How does a protein grip a surface that is partly oily and partly polar? This site on an SCP2 domain-containing protein from Bacillota sets hydrophobic helical side chains beside a strand and loops bearing charges and backbone polar groups. A binder, here a nanobody, must cover the oily part while making up for the water it strips from the rest.

Target sequence: MTNEWRTEEVFQEIEKKLNEDPKPIEGMKAVYQYDLSGEDGATYQLHLADGTAKVEKGSPAEADCTLQMDAEDFKEMLLGNLNGTAAFMSGKLKIKGNIGMAMKLENVLRSYDVSQYR

Starting nanobody: QVQLVETGGGLVQPGGSLRLSCTASGFTSSYSLDNWVRQAPGKGLEWLSSIYVGDGFKLYADSVKGRFTISRDNAKNTLYLQMNSLQPDDTAVYFCAKVISFGKGPPRLYWGQGTQVTVSS

The predicted pose of the binder on its target:
């Protein structure tokens, strides 16, 4: 049975939460790409600059860090049920780019309330 | 060639404490993610904690948060795990692991040999 939140809706909420409270992303300037696989998968980019966040579907720009994983696993990471480093070590998460950037972003994203998936 | 050597394992009673050390040698990057991972008998790998060498941010698994503390001595290139309030289900082989990023390509993962921690009466 699929999750009640679709990946597109999850990214829309991420964009909203980050712009409402941009403290965790202040000073960040990067393009993160998520290549999400599975039934509810797609490619998204998160553009961080000047204390703002913008989500783009697809890959309109060159990414600084690319995270590749199943969409269901991505949602589990946001809920705190799957650790990003553990996912990397088990092969559930593949990364192109700086591992520290990827893990720091995962931690930032995990901190906002996605209560519908709890 | 990067080598990682863990020390500090051993036998401890429930409620006890241990401090693990992991000393790295060879060429290492100041831009790495350093990790503690464990494998209990008959189980898969469990990530415990990470510290990013660049800015020192730390992460903990929920199962060890509040009991375990990760730290580094950069001058000695040594990673530590302080483990308090140990329980029998903390019994495992404990590994340090270093993940080093090289530009836009996949990061590389280096493992230590492991050190046994046994928590038993």
């Amino acid at each position: 049975m699929t999750n009640e939140w679709r990946t597109e809706e999850v990214f829309q909420e991420i964009e909203k939460k980050l712009n409402e409270d941009p403290k965790p992303i202040e000073g960040m300037k990067a393009v993160y790409q998520y290549d999400l696989s599975g039934e509810d998968g797609a490619t998204y980019q998160l553009h961080l600059a000047d204390g703002t966040a913008k989500v783009e579907k697809g890959s309109p720009a060159e990414a600084d860090c690319t995270l590749q994983m199943d969409a269901e696993d991505f949602k589990e990471m946001l809920l705190g049920n799957l650790n990003g480093t553990a996912a990397f070590m088990s092969g559930k998460l593949k990364i192109k780019g700086n591992i520290g950037m990827a893990m720091k972003l995962e931690n930032v994203l995990r901190s906002y309330d996605v209560s519908q998936y709890r | 060639q990067v080598q990682l050597v863990e020390t500090g394992g051993g036998l401890v009673q429930p409620g006890g404490s241990l401090r693990l050390s992991c000393t790295a040698s060879g060429f290492t990057s100041s831009y790495s993610l350093d990790n503690w991972v464990r494998q209990a008998p008959g189980k898969g790998l469990e990530w415990l904690s990470s510290i990013y060498v660049g800015d020192g941010f730390k992460l903990y698994a929920d199962s060890v948060k509040g009991r375990f503390t990760i730290s580094r001595d950069n001058a000695k290139n040594t990673l530590y795990l302080q483990m308090n309030s140990l329980q029998p289900d903390d019994t495992a082989v404990y590994f340090c692991a270093k993940v080093i990023s090289f530009g836009k390509g996949p990061p590389r993962l280096y493992w230590g040999q492991g050190t046994q921690v046994t928590v038993s009466s």

All structures and binding outcomes here come from computed models of the complex, not from measurement. Numbering is sequential along each chain rather than by an antibody scheme, and residues are the binder's unless assigned to the target. Each step modifies the baseline, the best design so far.

## Step 1: Pro107

What does P107V in CDR3 do?

Prediction: Binding is essentially unchanged. Valine supplies a backbone NH that proline lacks, but neither version docks convincingly. The starting design remains the baseline.

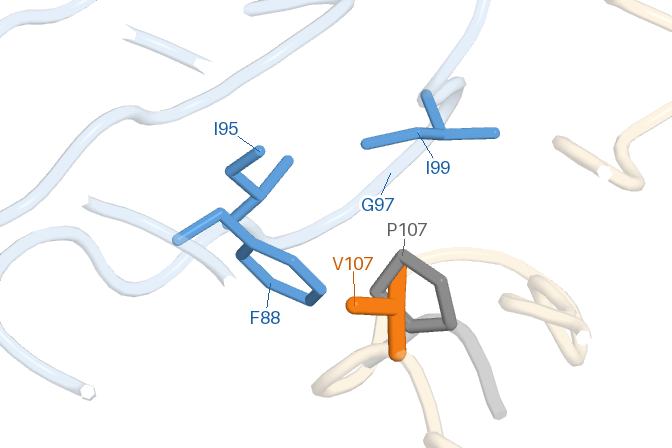
P107V, with the old side chain gray, the new one orange, and target Phe88, Ile95, Gly97 and Ile99 blue. In every panel, a dashed line is a polar contact in that particular model; the text counts only contacts that most of the models share.

## Step 2: Asn35 and Ser101

How about N35L in CDR1 with S101H in CDR3?

Prediction: Binding is weaker, so both are dropped. Neither design has a reliable placement, leaving no contacts to explain why.

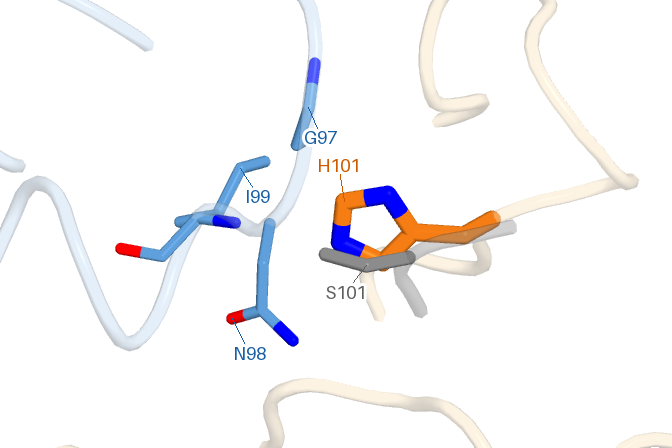
S101H with target Gly97, Asn98 and Ile99.

## Step 3: Tyr31, Phe57 and Pro107

Suppose P107V comes with Y31N in CDR1 and F57L in CDR2?

Prediction: Binding is stronger, and all three enter the baseline. A defined complex emerges. Asn31 hydrogen-bonds to the backbone of target Ile99, and Leu57 rests against target Met103 and Asn107.

Val107 nestles among target Phe88, Ile95 and Ile99, and forms a backbone-to-backbone hydrogen bond with that same Ile95. Valine suits both an oily patch and strand-like pairing, yet it achieved nothing alone, so the gain seems to need at least one companion replacement.

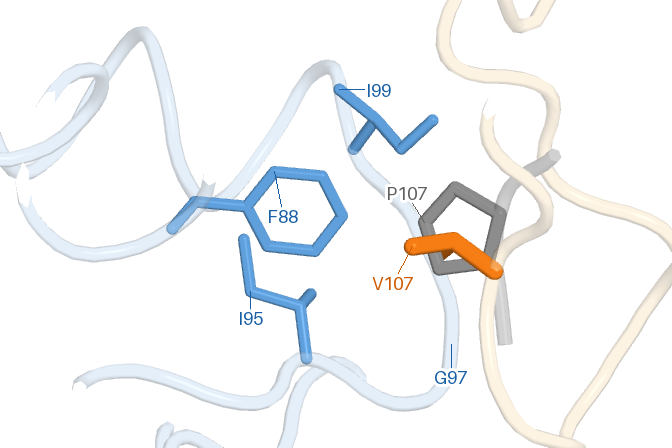
P107V with target Phe88, Ile95, Gly97 and Ile99.

## Step 4: Leu57 and Val107

What follows from L57M and V107Y?

Prediction: Binding is much weaker, and the baseline stands. The contacts just described give way to an uncertain placement. Tyrosine may be too large for valine's niche, though the methionine could also contribute.

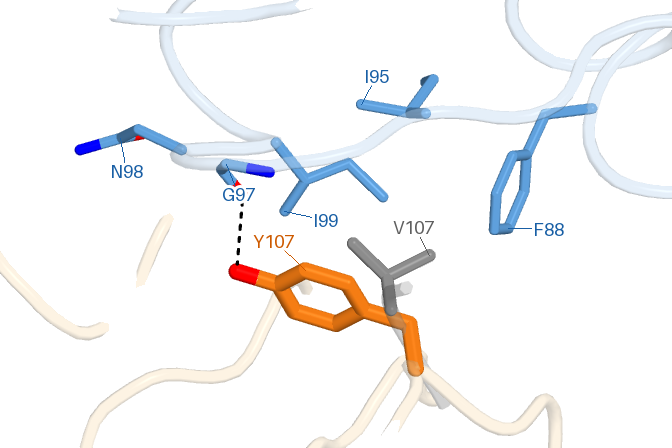
V107Y with target Phe88, Ile95 and Ile99.

## Step 5: Tyr52 and Leu109

Do two conservative replacements, Y52F in CDR2 and L109I in CDR3, matter?

Prediction: The pair gives weaker binding and is set aside. Tyr52 contacts target Ile99 and Gly100, whereas phenylalanine, lacking the hydroxyl, keeps only the glycine. Position 109 retains target Phe88 but loses target Met89, and Leu57 parts from target Asn107. This step cannot show which loss matters.

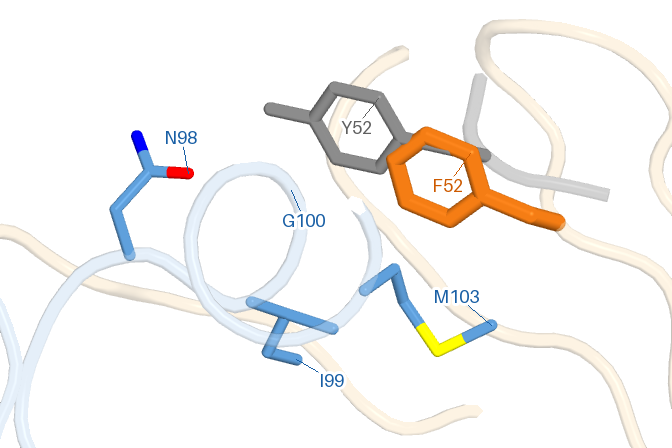
Y52F with target Ile99, Gly100 and Met103.

## Step 6: Ala97, Ile100 and Gly103

How does CDR3 take A97V, I100V and G103D?

Prediction: Binding becomes weaker, and none is kept. Val97 meets target Met89 more fully than alanine, position 100 still grazes target Ile99, and Asn31 gains packing there. Asp103 loses glycine's light touch on target Gly97.

Polar losses elsewhere may outweigh the added packing: the hydrogen bonds from Ser101 to target Gly97 and from Val107 to target Ile95 disappear, as does Lys104's salt bridge with target Glu62.

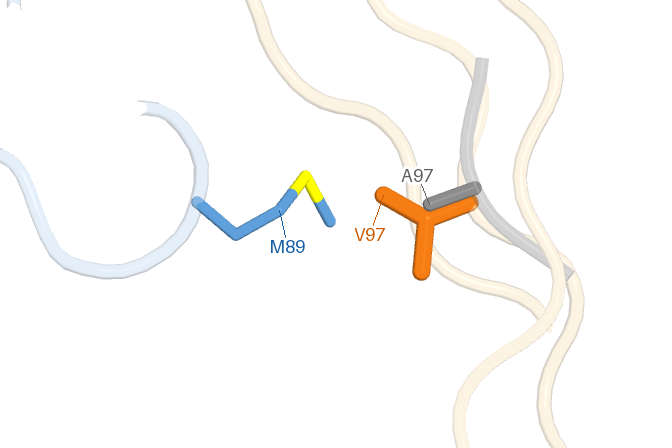
A97V with target Met89.

## Step 7: Val53 and Leu57

What comes of V53T and L57F in CDR2?

Prediction: Binding is about the same, so the baseline stays. Neither residue at 53 holds a lasting contact. Phe57 keeps target Asn107 but loses target Met103, and Ser101 stops packing against target Ile99. A new salt bridge from Asp55 to target Lys104 may compensate.

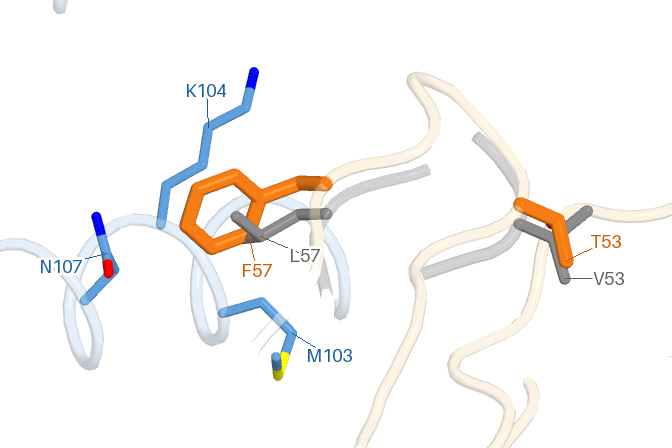
L57F and V53T with target Met103, Lys104 and Asn107.

## Step 8: Tyr52 and Lys104

What if Y52F is paired with K104N in CDR3?

Prediction: Weaker binding results, and both are discarded. The model no longer settles on an arrangement. Neutral asparagine cannot reproduce lysine's salt bridge to target Glu62, a plausible cost that cannot be separated from that of Y52F.

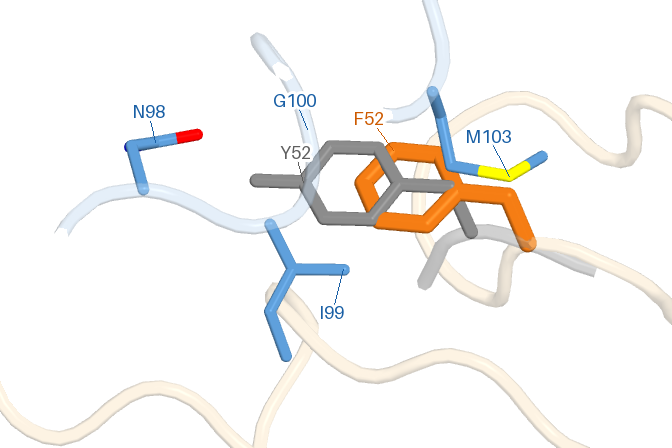
Y52F with target Asn98, Ile99, Gly100 and Met103.

## Step 9: Tyr52, Leu59 and Ser101

And Y52F together with L59F and S101I?

Prediction: Binding is far weaker, leaving the baseline in place. Beforehand, Leu59 in CDR2 touches target Met103, while Ser101 bonds to the backbone of target Gly97 and lies against target Ile99. Afterwards, docking is unreliable. Bulky, nonpolar isoleucine may fit serine's place poorly, but it is only one of three suspects.

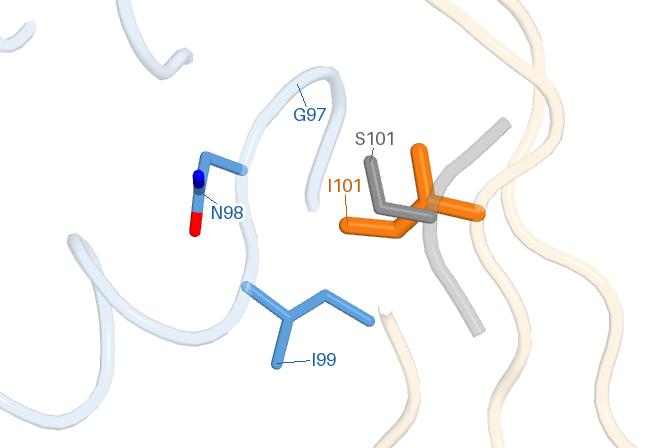
S101I with target Gly97, Asn98 and Ile99.

## Step 10: Asn31 and Gly105

Where do N31L and G105E lead?

Prediction: Binding holds roughly level, and neither is adopted. Leu31 trades the hydrogen bond to target Ile99 for glancing contact with target Asn98 and Ile99. In CDR3, Glu105 preserves glycine's bond to target Gly97, presumably because it uses only backbone atoms.

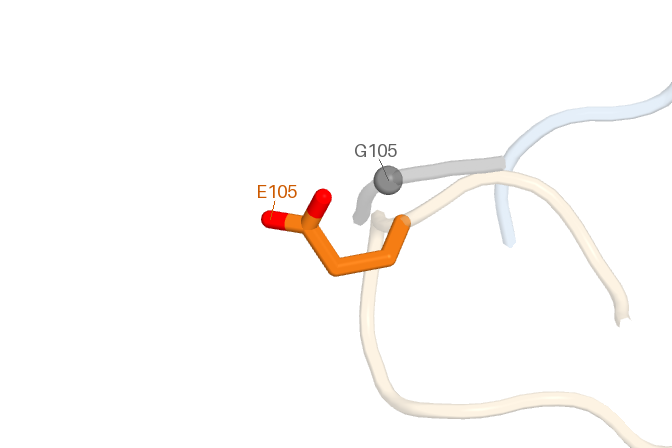
G105E, with no target residue near enough to draw.

## Step 11: Leu109

What does L109I do alone?

Prediction: It makes binding stronger, and Ile109 joins the baseline. Leucine touches target Phe88 and Met89, and isoleucine only the former, so the contacts do not explain the gain. Branching nearer the backbone may suit the local conformation. By inference, the setback in step 5 involves Y52F.

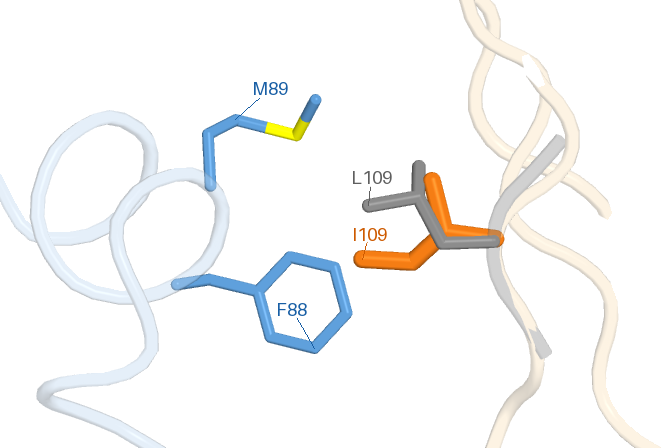
L109I with target Phe88 and Met89.

## Step 12: Tyr52

What is the effect of Y52D?

Prediction: Binding is much weaker, so tyrosine stays. Its ring lies against target Gly100 and Met103 in this baseline, while the aspartate variant cannot be placed reliably. In these surroundings, exchanging that packing for a charge appears costly.

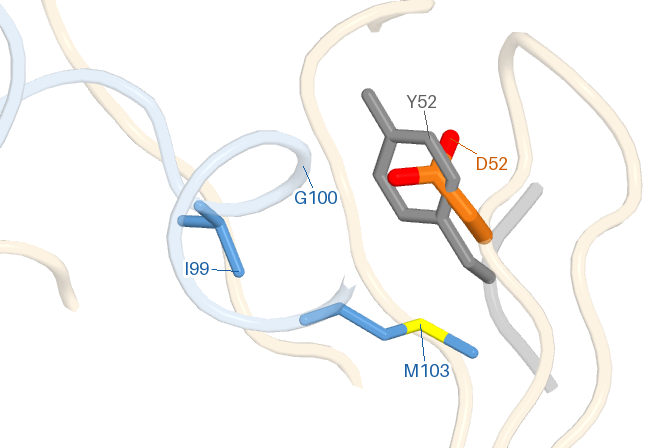
Y52D with target Ile99, Gly100 and Met103.

## Step 13: Gly103, Lys104 and Pro106

How do G103D, K104R and P106Y fare in CDR3?

Prediction: Binding comes out weaker, and the baseline is retained. Position 103 still brushes target Gly97. Arg104 keeps the salt bridge to target Glu62, adding packing there and a hydrogen bond to the backbone of target Ala63. Tyr106 keeps proline's contact with target Lys96, reaches target Lys94 and hydrogen-bonds to target Gln68.

However, Asn31 loses its bond to target Asn98, Tyr52 leaves target Met103, and Leu59 leaves target Arg110. One loop's gains may come at the other loops' expense.

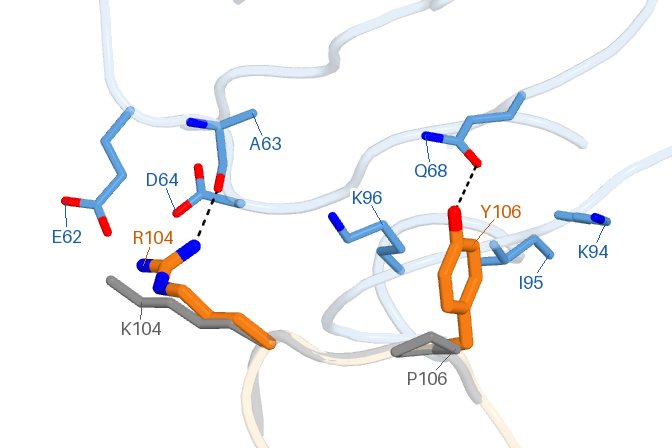
K104R and P106Y with target Glu62, Ala63, Gln68, Lys94 and Lys96.

## Step 14: Ser32

What happens with S32L in CDR1?

Prediction: Far weaker binding follows, and serine is kept. Ser32 only skims target Ile99, yet with leucine no dependable complex forms. A lightly contacting position may still have little spare room.

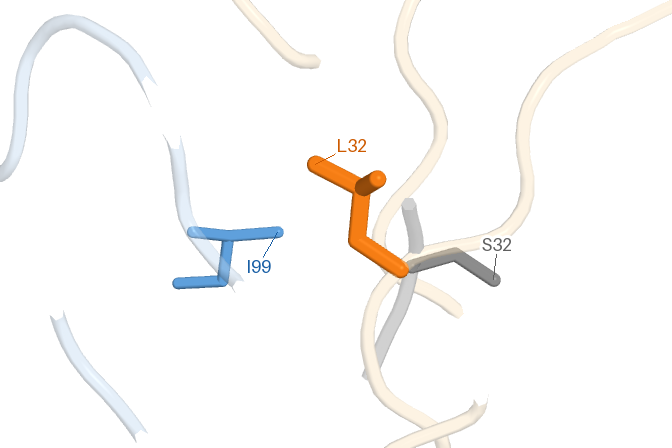
S32L, laid onto the baseline's pose, with target Ile99.

## Step 15: Asn31, Leu33 and Gly105

What about N31Y, L33F and G105K?

Prediction: Binding is much weaker, and all are dropped. In the baseline, Asn31 bonds to target Asn98 and the backbone of target Gly100, Leu33 touches target Met103, and Gly105 pairs with target Gly97. The variant's placement is uncertain. Two new rings might crowd CDR1, though the lysine could also matter.

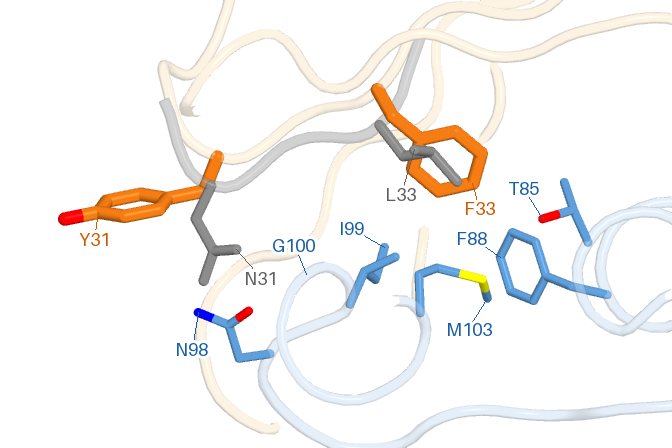
L33F and N31Y with target Phe88, Asn98, Ile99, Gly100 and Met103.

## Step 16: Asn31 and Pro106

How does N31L combine with P106E?

Prediction: The combination makes binding far weaker and is not kept. Leu31 loses asparagine's hydrogen bonds, and Glu106 merely skirts target Lys94, Ile95 and Lys96, where proline sat against the last. Tyr52 and Leu59 lose target Met103 and Arg110, respectively. Since N31L was tolerated in step 10, on an earlier baseline, suspicion leans toward losing proline's rigid ring.

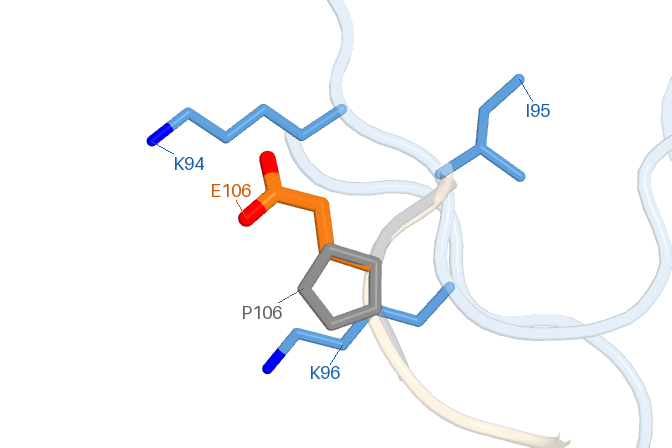
P106E with target Lys94, Ile95 and Lys96.

## Step 17: Tyr52 and Val99

What does Y52D do alongside V99A in CDR3?

Prediction: Binding is much stronger, and both are carried forward. Asp52 only grazes target Gly100 and Met103, where tyrosine packed. Ala99 keeps valine's contact with target Phe88 but gives up target Ile99. Asn31 loses its hydrogen bonds and Leu57 leaves target Met103, while Lys104 gains a salt bridge with target Asp64.

Y52D alone was strongly unfavorable, so its outcome depends on position 99. Perhaps two smaller side chains let the nanobody reseat, but V99A is never tested alone.

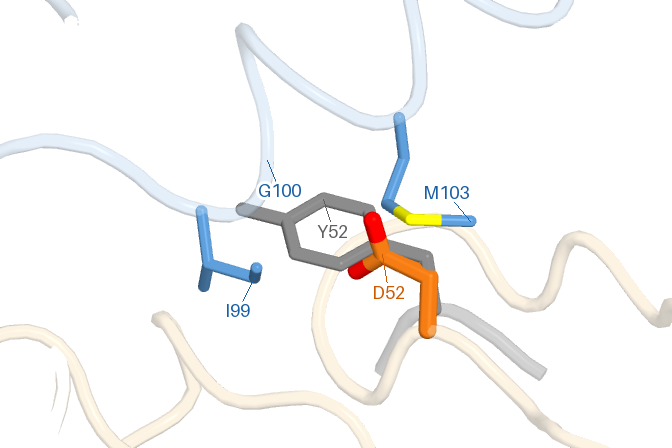
Y52D with target Ile99, Gly100 and Met103.

## What the target asks of a binder

The best design carries Y31N, Y52D, F57L, V99A, P107V and L109I, and its predicted binding is far stronger than the starting nanobody's.

Final sequence: QVQLVETGGGLVQPGGSLRLSCTASGFTSSNSLDNWVRQAPGKGLEWLSSIDVGDGLKLYADSVKGRFTISRDNAKNTLYLQMNSLQPDDTAVYFCAKAISFGKGPVRIYWGQGTQVTVSS

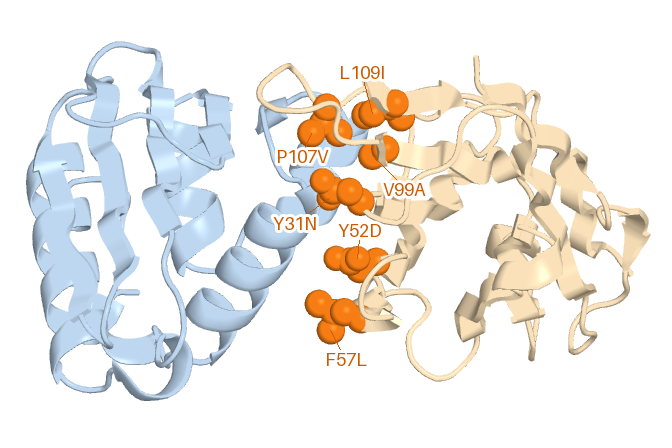
The final complex, with the target pale blue, the binder pale orange and side chains that differ from the start as orange spheres.

The predictions favor compact hydrophobic side chains around target Phe88, supplied by Ala99, Val107 and Ile109. Asn35 and the framework's Val37, Trp47 and Trp111 surround target Met89, while Leu33 covers target Met103.

They also favor a CDR3 that satisfies the target's backbone. Val107 pairs with target Ile95, Gly105 pairs with target Gly97, and small, polar Ser101 bonds to target Gly97 and Ile99. Rigid Pro106 rests on target Lys96, and Lys104 brings a positive charge to the acidic loop at target Asp64.

They disfavor leucine at 32 and combinations that put aromatic rings at 33 or 107, enlarge Ser101, replace Pro106, neutralize Lys104, or include Phe52 or Asp103. Asp52 is favored only in the company of Ala99. Overall, the modelled interface appears to reward side chains that fit together and preserve backbone hydrogen bonds more than it rewards added bulk.